Mutations in a nanobody against a HicB family antitoxin

The target was a HicB family antitoxin from a type II toxin-antitoxin system of a Chloroflexota bacterium. Its site combined strands, neighbouring loops and a partly hydrophobic helical face.

Target sequence: MKRSLDDYLSLRYEFHVIPDPDGLPAYVVLFPDLPGCLTQVERLDEVIPMAEDVRRLWLETAYEQGLEIPLPGSQAAAQLAST

Starting binder, a 121-residue nanobody: QVQLQESGGGLVQAGGSLRLSCAASRSLDPFYLQNWYRQPPGMQRELVATINPKGMTSYADSVKGRFTISRDRARNTVYLQMNSLKPEDTGVYYCNAVSFGNDEWELRRYWGQGTQVTVSS

Here is the predicted structure of the unmutated complex.
Amino acid sequence: MKRSLDDYLSLRYEFHVIPDPDGLPAYVVLFPDLPGCLTQVERLDEVIPMAEDVRRLWLETAYEQGLEIPLPGSQAAAQLAST
Amino acid sequence: QVQLQESGGGLVQAGGSLRLSCAASRSLDPFYLQNWYRQPPGMQRELVATINPKGMTSYADSVKGRFTISRDRARNTVYLQMNSLKPEDTGVYYCNAVSFGNDEWELRRYWGQGTQVTVSS
């Protein structure tokens, strides 16, 4: 049975917060299971709200377009498919 | 791999406007976060604005309401519209592109060479 958008929105995707490797005041927020789902913020206290925003936008857009939406933990399969 | 070139900098009086452009050597869709940074004189480079592959934007507090990042996908170009400029906006402005490579678990980052913006009082 096909998952609904609400089903995808309720899944728990991990995300990573990567501070700037050169020490600049910036953090990259990214979802390794969702290709192209990333953003950048200046302050650490912006991370959580922006992570929720970027995840929601990504899922909504992919769902509307009928694109394949990877499940949480699928990054190993996505690695095999990427080139 | 990816080459970025800024343009549009110059000298402007306080209260004025400038539009910066950042042309990429190829399309960056749909994998790159595209950013503007600036480096004020004697200070560290700082993040100014971000646009992600889906068009979500973010801004530093110091520029909110005055600066707008936008993208023309057909021209592989990102813009920074800067209004109500202040002397504190003086600095070298750099564009930057970031993606995450699943194969290497590392950020890929590319920088332009910078364009000078000078805001006189």
């Amino acid at each position: 049975m096909k998952r609904s958008l609400d089903d995808y929105l309720s899944l728990r995707y991990e995300f990573h917060v990567i501070p700037d490797p050169d020490g600049l005041p910036a953090y990259v927020v990214l979802f390794p299971d969702l290709p192209g789902c990333l953003t950048q913020v200046e302050r650490l206290d912006e991370v959580i709200p922006m992570a929720e925003d970027v995840r929601r936008l990504w899922l909504e857009t992919a769902y509307e377009q009928g694109l394949e939406i990877p499940l949480p933990g699928s990054q190993a399969a996505a690695q095999l498919a990427s080139t | 791999q990816v080459q970025l070139q800024e343009s549009g900098g110059g000298l402007v009086q306080a209260g004025g406007s400038l539009r910066l452009s950042c042309a990429a050597s190829r399309s960056l869709d749909p994998f790159y976060l595209q950013n503007w940074y600036r480096q004020p004189p004697g200070m560290q480079r700082e993040l100014v604005a971000t646009i992600n592959p889906k068009g979500m934007t973010s801004y530093a507090d110091s520029v909110k309401g005055r600066f707008t990042i936008s993208r023309d996908r057909a021209r592989n170009t990102v813009y920074l519209q800067m209004n109500s400029l202040k002397p504190e906006d003086t600095g070298v402005y750099y564009c930057n592109a970031v993606s995450f490579g699943n194969d290497e678990w590392e950020l890929r980052r590319y920088w332009g060479q910078g364009t000078q913006v000078t805001v006189s009082s």

Numbering ran sequentially along each chain, with no antibody scheme. All structures and outcomes here were computed, not measured.

In the starting model, the binder's CDR1 and CDR2 loops met the target strand from Leu38 to Gln40, and CDR2 also reached the helix from Met50 to Thr61. CDR3 lay over target Ile18, Val28 and Leu30, while framework residues surrounded target Leu24.

Step 1. Mutating binder Leu33 to Asn and Thr50 to Ser gave far looser predicted binding than the starting design. Leu33 in CDR1 had rested against target Leu38, Thr39 and Gln40, while Thr50 in CDR2 only grazed the last two. The variant could not be placed reliably. Lost hydrophobic packing at position 33 was a plausible cause, although the mutations were not separated.

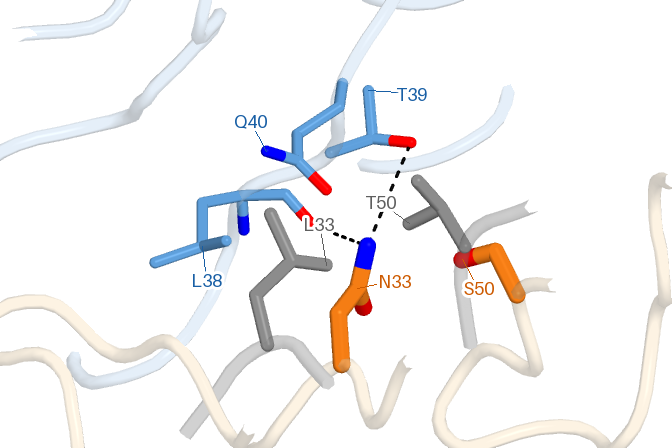
Leu33 to Asn and Thr50 to Ser, with old side chains gray, new ones orange, and target Leu38, Thr39 and Gln40 blue. Each close-up shows one of several predicted models, with close polar atoms joined by dashes; the description keeps to bonds found in a majority of the models.

Step 2. For Pro30 to Ser in CDR1 and Ser99 to Pro in CDR3, binding was expected to fall sharply. The original residues had only brushed target Gly36 and Leu38, respectively, and no dependable complex emerged. Such light contacts explained little, but removing one proline and adding another may have reshaped the loops.

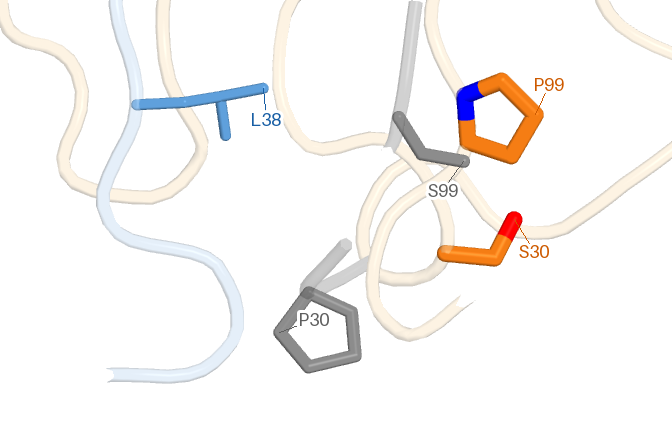
Ser99 to Pro and Pro30 to Ser, overlaid on the earlier pose, with target Leu38.

Step 3. With Val98 to Ala and Arg109 to Tyr, both in CDR3, predicted recognition was poorer than in the starting design. Arg109 had formed salt bridges with target Asp20 and Asp22. Tyrosine kept the contact with target Pro21 and hydrogen-bonded to Gln40, but offered the acidic loop no charge. Ala98 also lost valine's faint contacts with target Val28 and Leu38, so either mutation could have contributed.

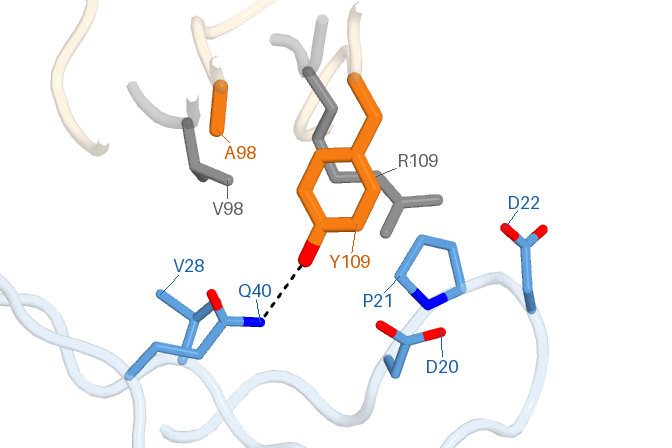
Arg109 to Tyr and Val98 to Ala, with target Asp20, Pro21, Asp22, Val28 and Gln40.

Step 4. The Glu104 to Thr form was predicted to grip the target more tightly and became the best design so far. Neither residue at this CDR3 position touched the target consistently. Elsewhere, binder Phe31 gained contact with target Pro35, and binder Met56 lost target Met50. The benefit was probably indirect, perhaps through loop shape or reduced negative charge against an acidic target.

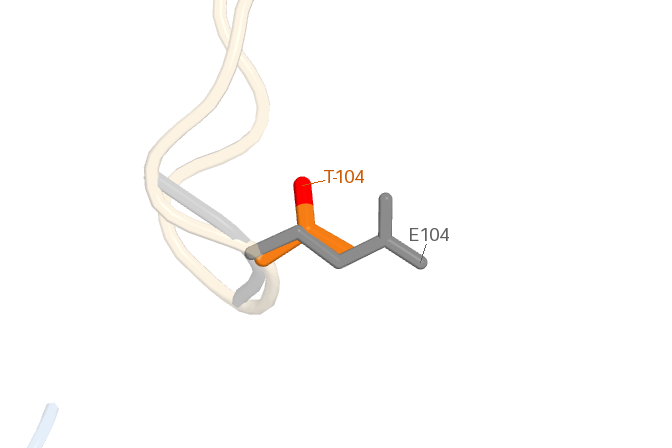
Glu104 to Thr, with no target residue close enough to draw.

Step 5. Introducing Leu33 to Glu gave much looser predicted binding than the best design so far, and no trustworthy placement. Leucine had packed against target Leu38, Thr39 and Gln40. Burying a carboxylate there would be costly, so this single mutation suggested a need for a nonpolar side chain, consistent with step 1.

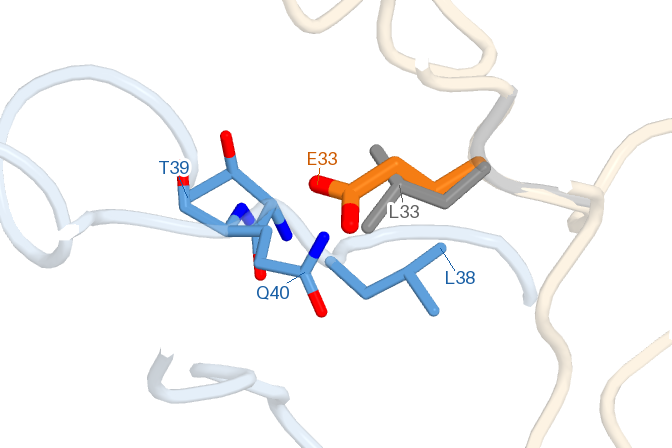
Leu33 to Glu, overlaid on the earlier pose, with target Leu38, Thr39 and Gln40.

Step 6. For Trp105 to Tyr in CDR3, binding was expected to hold about level. Tryptophan had lain against target His16, Pro32 and Gln79. The smaller ring lost Pro32, kept the others and added a hydrogen bond to His16, apparently an even trade. Trp105 stayed in the best design so far.

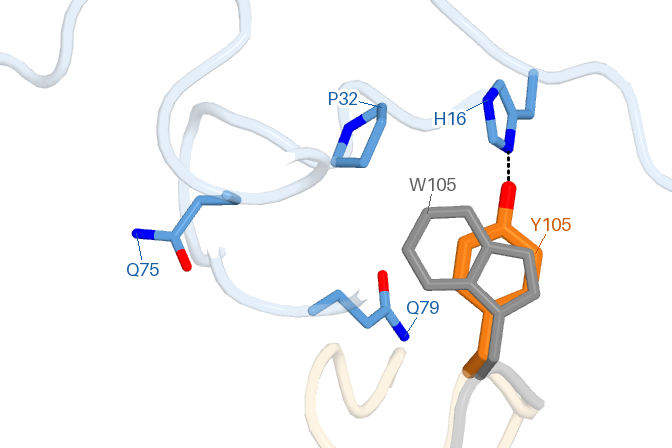
Trp105 to Tyr, with target His16, Pro32, Gln75 and Gln79.

Step 7. In the variant with Lys54 to Val and Asn102 to Glu, modelled recognition was poorer than in the best design so far. Lys54 in CDR2 had stretched along target Leu57, Trp58 and Thr61, and the shorter valine missed Thr61. In CDR3, Asn102 had touched target Gln75 and made a backbone hydrogen bond with Gln79, whereas glutamate made no lasting contact. Either loss may have mattered.

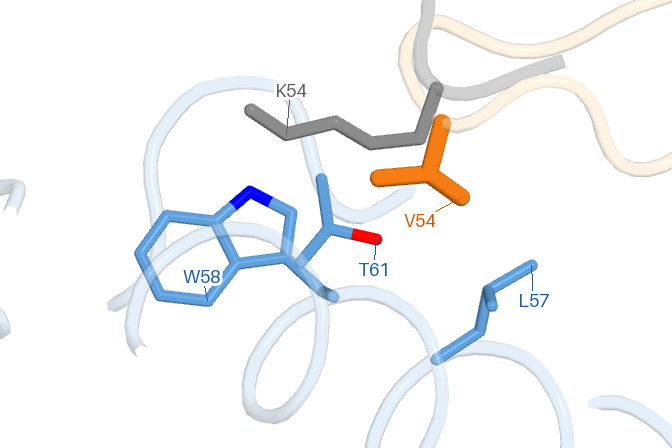
Lys54 to Val, with target Leu57, Trp58 and Thr61.

Step 8. The form with Leu33 to Pro and Pro53 to Val was predicted to grip far less tightly, and its position on the target was uncertain. Both original residues had contacted target Leu38, with Pro53 in CDR2 also meeting Gly36. Because proline restricts the backbone, either mutation could have disturbed loop shape as well as packing.

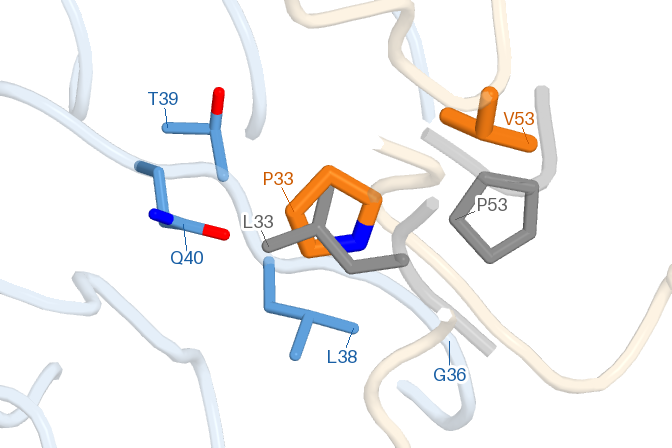
Leu33 to Pro and Pro53 to Val, with target Gly36, Leu38, Thr39 and Gln40.

Step 9. Introducing Met56 to Trp and Arg109 to Tyr loosened predicted binding. In CDR2, tryptophan retained methionine's contacts with target Thr39, Asp53 and Leu57 but exchanged Val54 for Met50. Tyr109 lay against target Pro21 and Val28 without the salt bridges to Asp20 and Asp22. That loss, shared with step 3, cast suspicion on Tyr109, although it was never tried alone.

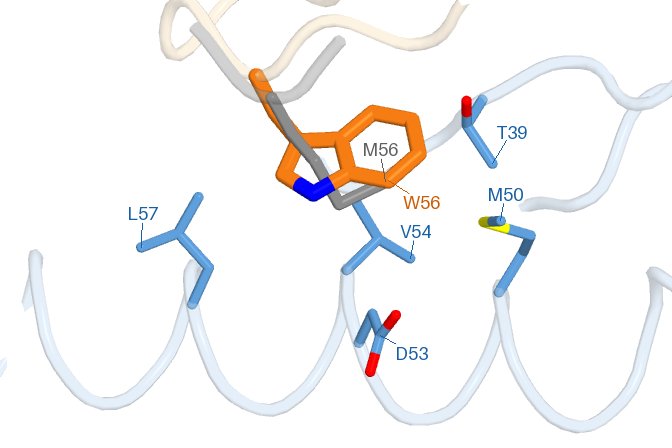
Met56 to Trp, with target Thr39, Met50, Asp53, Val54 and Leu57.

Step 10. For Lys54 to Arg, binding was expected to fall. Arginine kept the charge and the contact with target Trp58 but lost Leu57 and Thr61, and binder Phe31 left target Pro35. The fit of lysine's slender chain along the helix therefore seemed to matter beyond its charge.

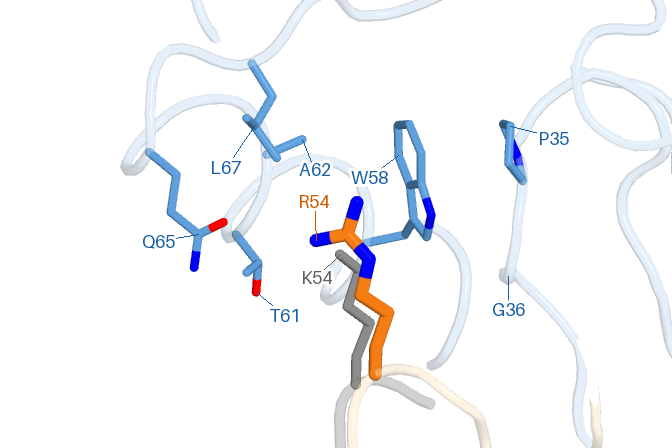
Lys54 to Arg, with target residues including Pro35, Trp58 and Thr61.

Step 11. With Asn52 to Lys and Ser99 to Thr, predicted recognition was far poorer than in the best design so far. Asn52 in CDR2 had hydrogen-bonded to the backbone of target Leu38, a residue that binder Ser99 scarcely reached. No reliable arrangement was found. A long, charged lysine may have fitted badly against the strand, though Thr99 could not be excluded.

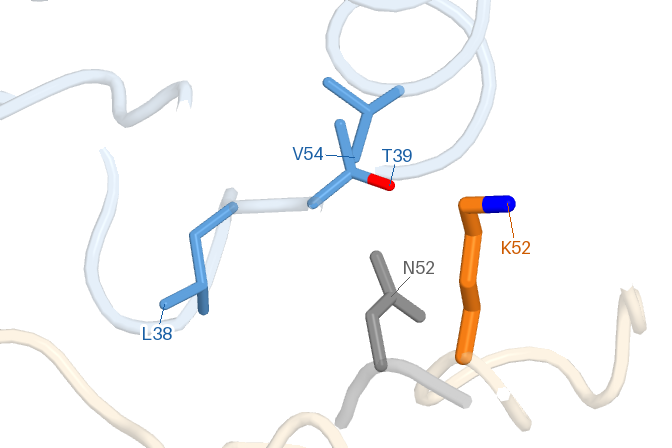
Asn52 to Lys, with target Leu38, Thr39 and Val54.

Step 12. The Met56 to Asp form was predicted to grip much less tightly, with no convincing bound structure. Methionine had nestled among target Thr39, Asp53, Val54 and Leu57. Aspartate probably left that partly hydrophobic space underfilled while bringing a negative charge near Asp53.

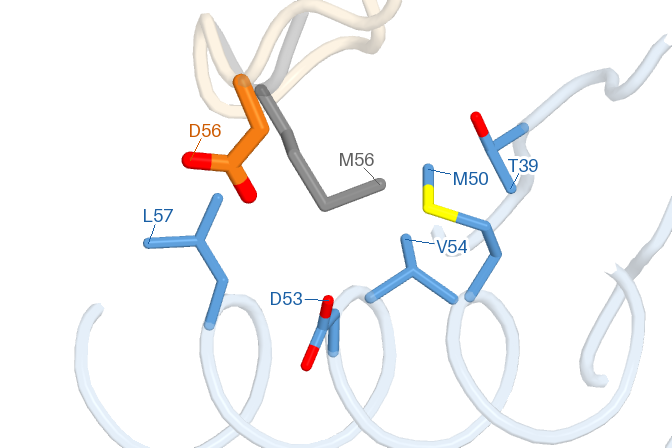
Met56 to Asp, overlaid on the earlier pose, with target Thr39, Met50, Asp53, Val54 and Leu57.

Step 13. Introducing Thr50 to Ile left predicted binding roughly steady. Isoleucine packed against target Gln40, which threonine had only skimmed, but binder Asn35 lost its hydrogen bond to that residue and binder Leu47 shifted from it to Glu42. These and other rearrangements appeared to cancel, and the mutation was not kept.

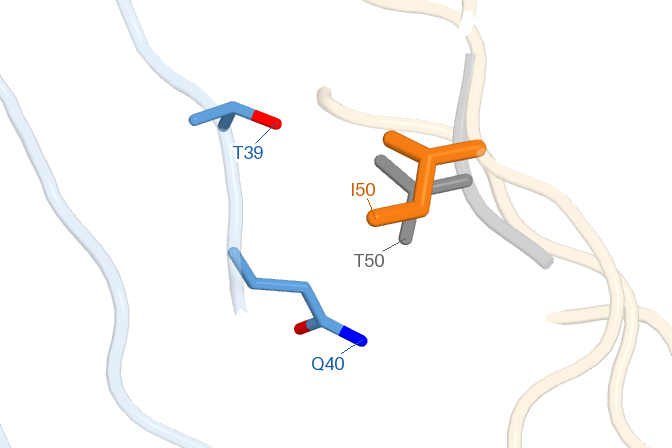
Thr50 to Ile, with target Thr39 and Gln40.

Step 14. For Asn52 to Ile, binding was expected to fall steeply, and the binder could not be positioned with confidence. Isoleucine's side chain could not replace the hydrogen bond to the backbone of target Leu38. Together with step 11, this suggested that the position needed a compact polar group.

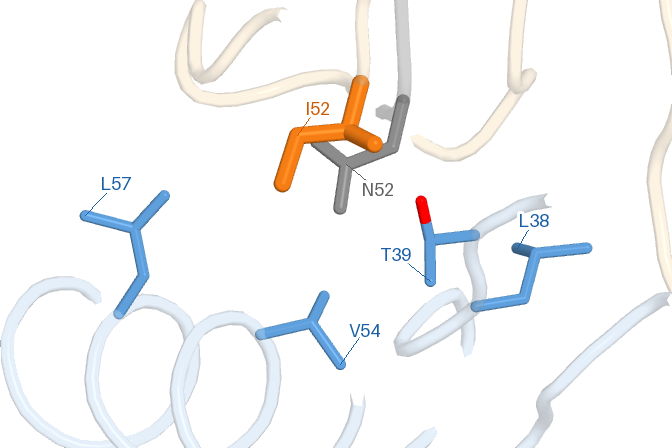
Asn52 to Ile, with target Leu38, Thr39, Val54 and Leu57.

Step 15. With Tyr32 to Asp and Trp105 to Tyr, predicted recognition improved over the best design so far, and both mutations were carried forward. In CDR1, Asp32 met target Leu38, whereas Tyr32 had made no persistent contact. Tyr105 gave up target His16 and Pro32 and only brushed Gln79. Binder Met56 regained target Met50, while Phe31, Leu33 and Lys54 of the binder lost some packing. Since Tyr105 alone had been neutral, Asp32 or the combination probably supplied the gain, which the contacts did not clearly explain.

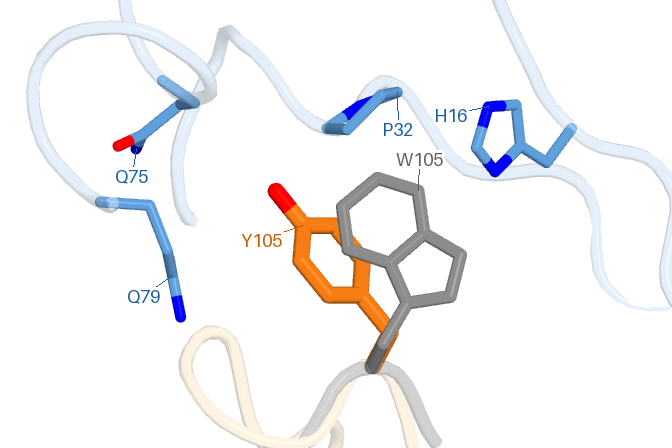
Trp105 to Tyr, with target His16, Pro32, Gln75 and Gln79.

Step 16. The form with Lys54 to Arg and Asn102 to Leu was predicted to grip less tightly than the step 15 design. Arginine added target Trp58 to lysine's remaining contact with Thr61, while position 102 lost its slight touch on target Gln75. Other packing appeared, but binder Asp32 and Met56 lost target Leu38 and Met50, respectively. Step 10 made arginine the likelier cause, perhaps because its bulkier tip disturbed neighbouring contacts.

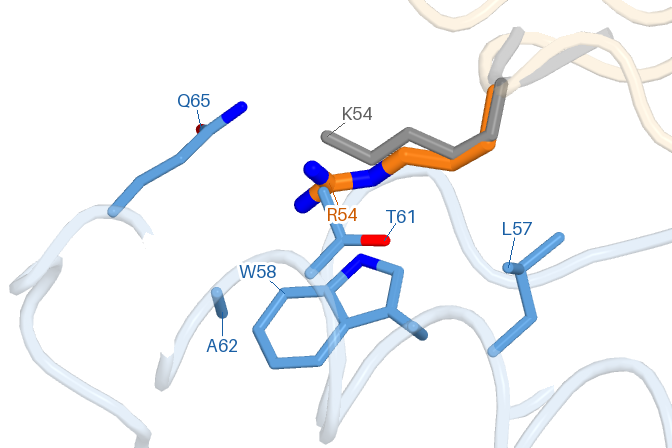
Lys54 to Arg, with target Leu57, Trp58, Thr61, Ala62 and Gln65.

The best design overall came from step 15 and carried Tyr32 to Asp, Glu104 to Thr and Trp105 to Tyr. Its predicted binding was far better than that of the start, with moderate confidence in the modelled interface.

Final sequence: QVQLQESGGGLVQAGGSLRLSCAASRSLDPFDLQNWYRQPPGMQRELVATINPKGMTSYADSVKGRFTISRDRARNTVYLQMNSLKPEDTGVYYCNAVSFGNDTYELRRYWGQGTQVTVSS

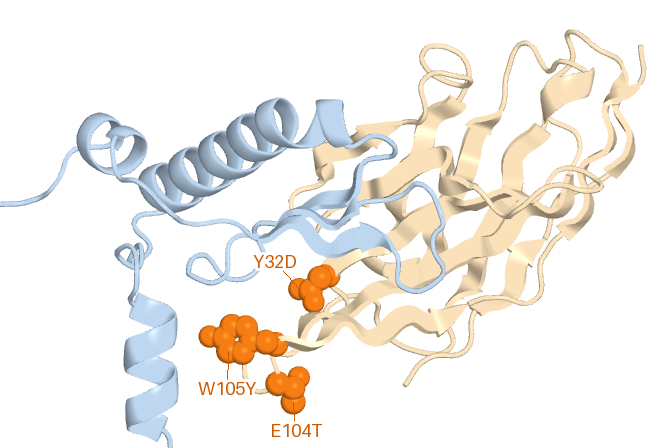
The final complex, with the target pale blue, the binder pale orange and side chains that differ from the start as orange spheres.

The predictions favored preserving the fit around target Leu38 to Gln40. That meant hydrophobic leucine at binder position 33 and a compact hydrogen-bonding asparagine at 52. Binder Asn35 and Tyr37 also hydrogen-bonded to Gln40, but were never varied. Against the target helix, the preference was for flexible, nonpolar methionine at binder position 56 and lysine at 54, where even arginine fell short.

Arginine seemed preferable to tyrosine at binder position 109, although the evidence came from paired mutations, and in the final model it contacted target Pro21 and Gln40 without its earlier salt bridges. Binder positions 50 and 105 tolerated similarly shaped replacements, and the gains involved 32 and 104, which initially had no steady contact. Overall, the predictions favored Thr104 and the Asp32 and Tyr105 pair around an intact binding core, avoiding acidic residues at 33 or 56, loss of the hydrogen bond at 52 and, more tentatively, adding or removing prolines in the binding loops.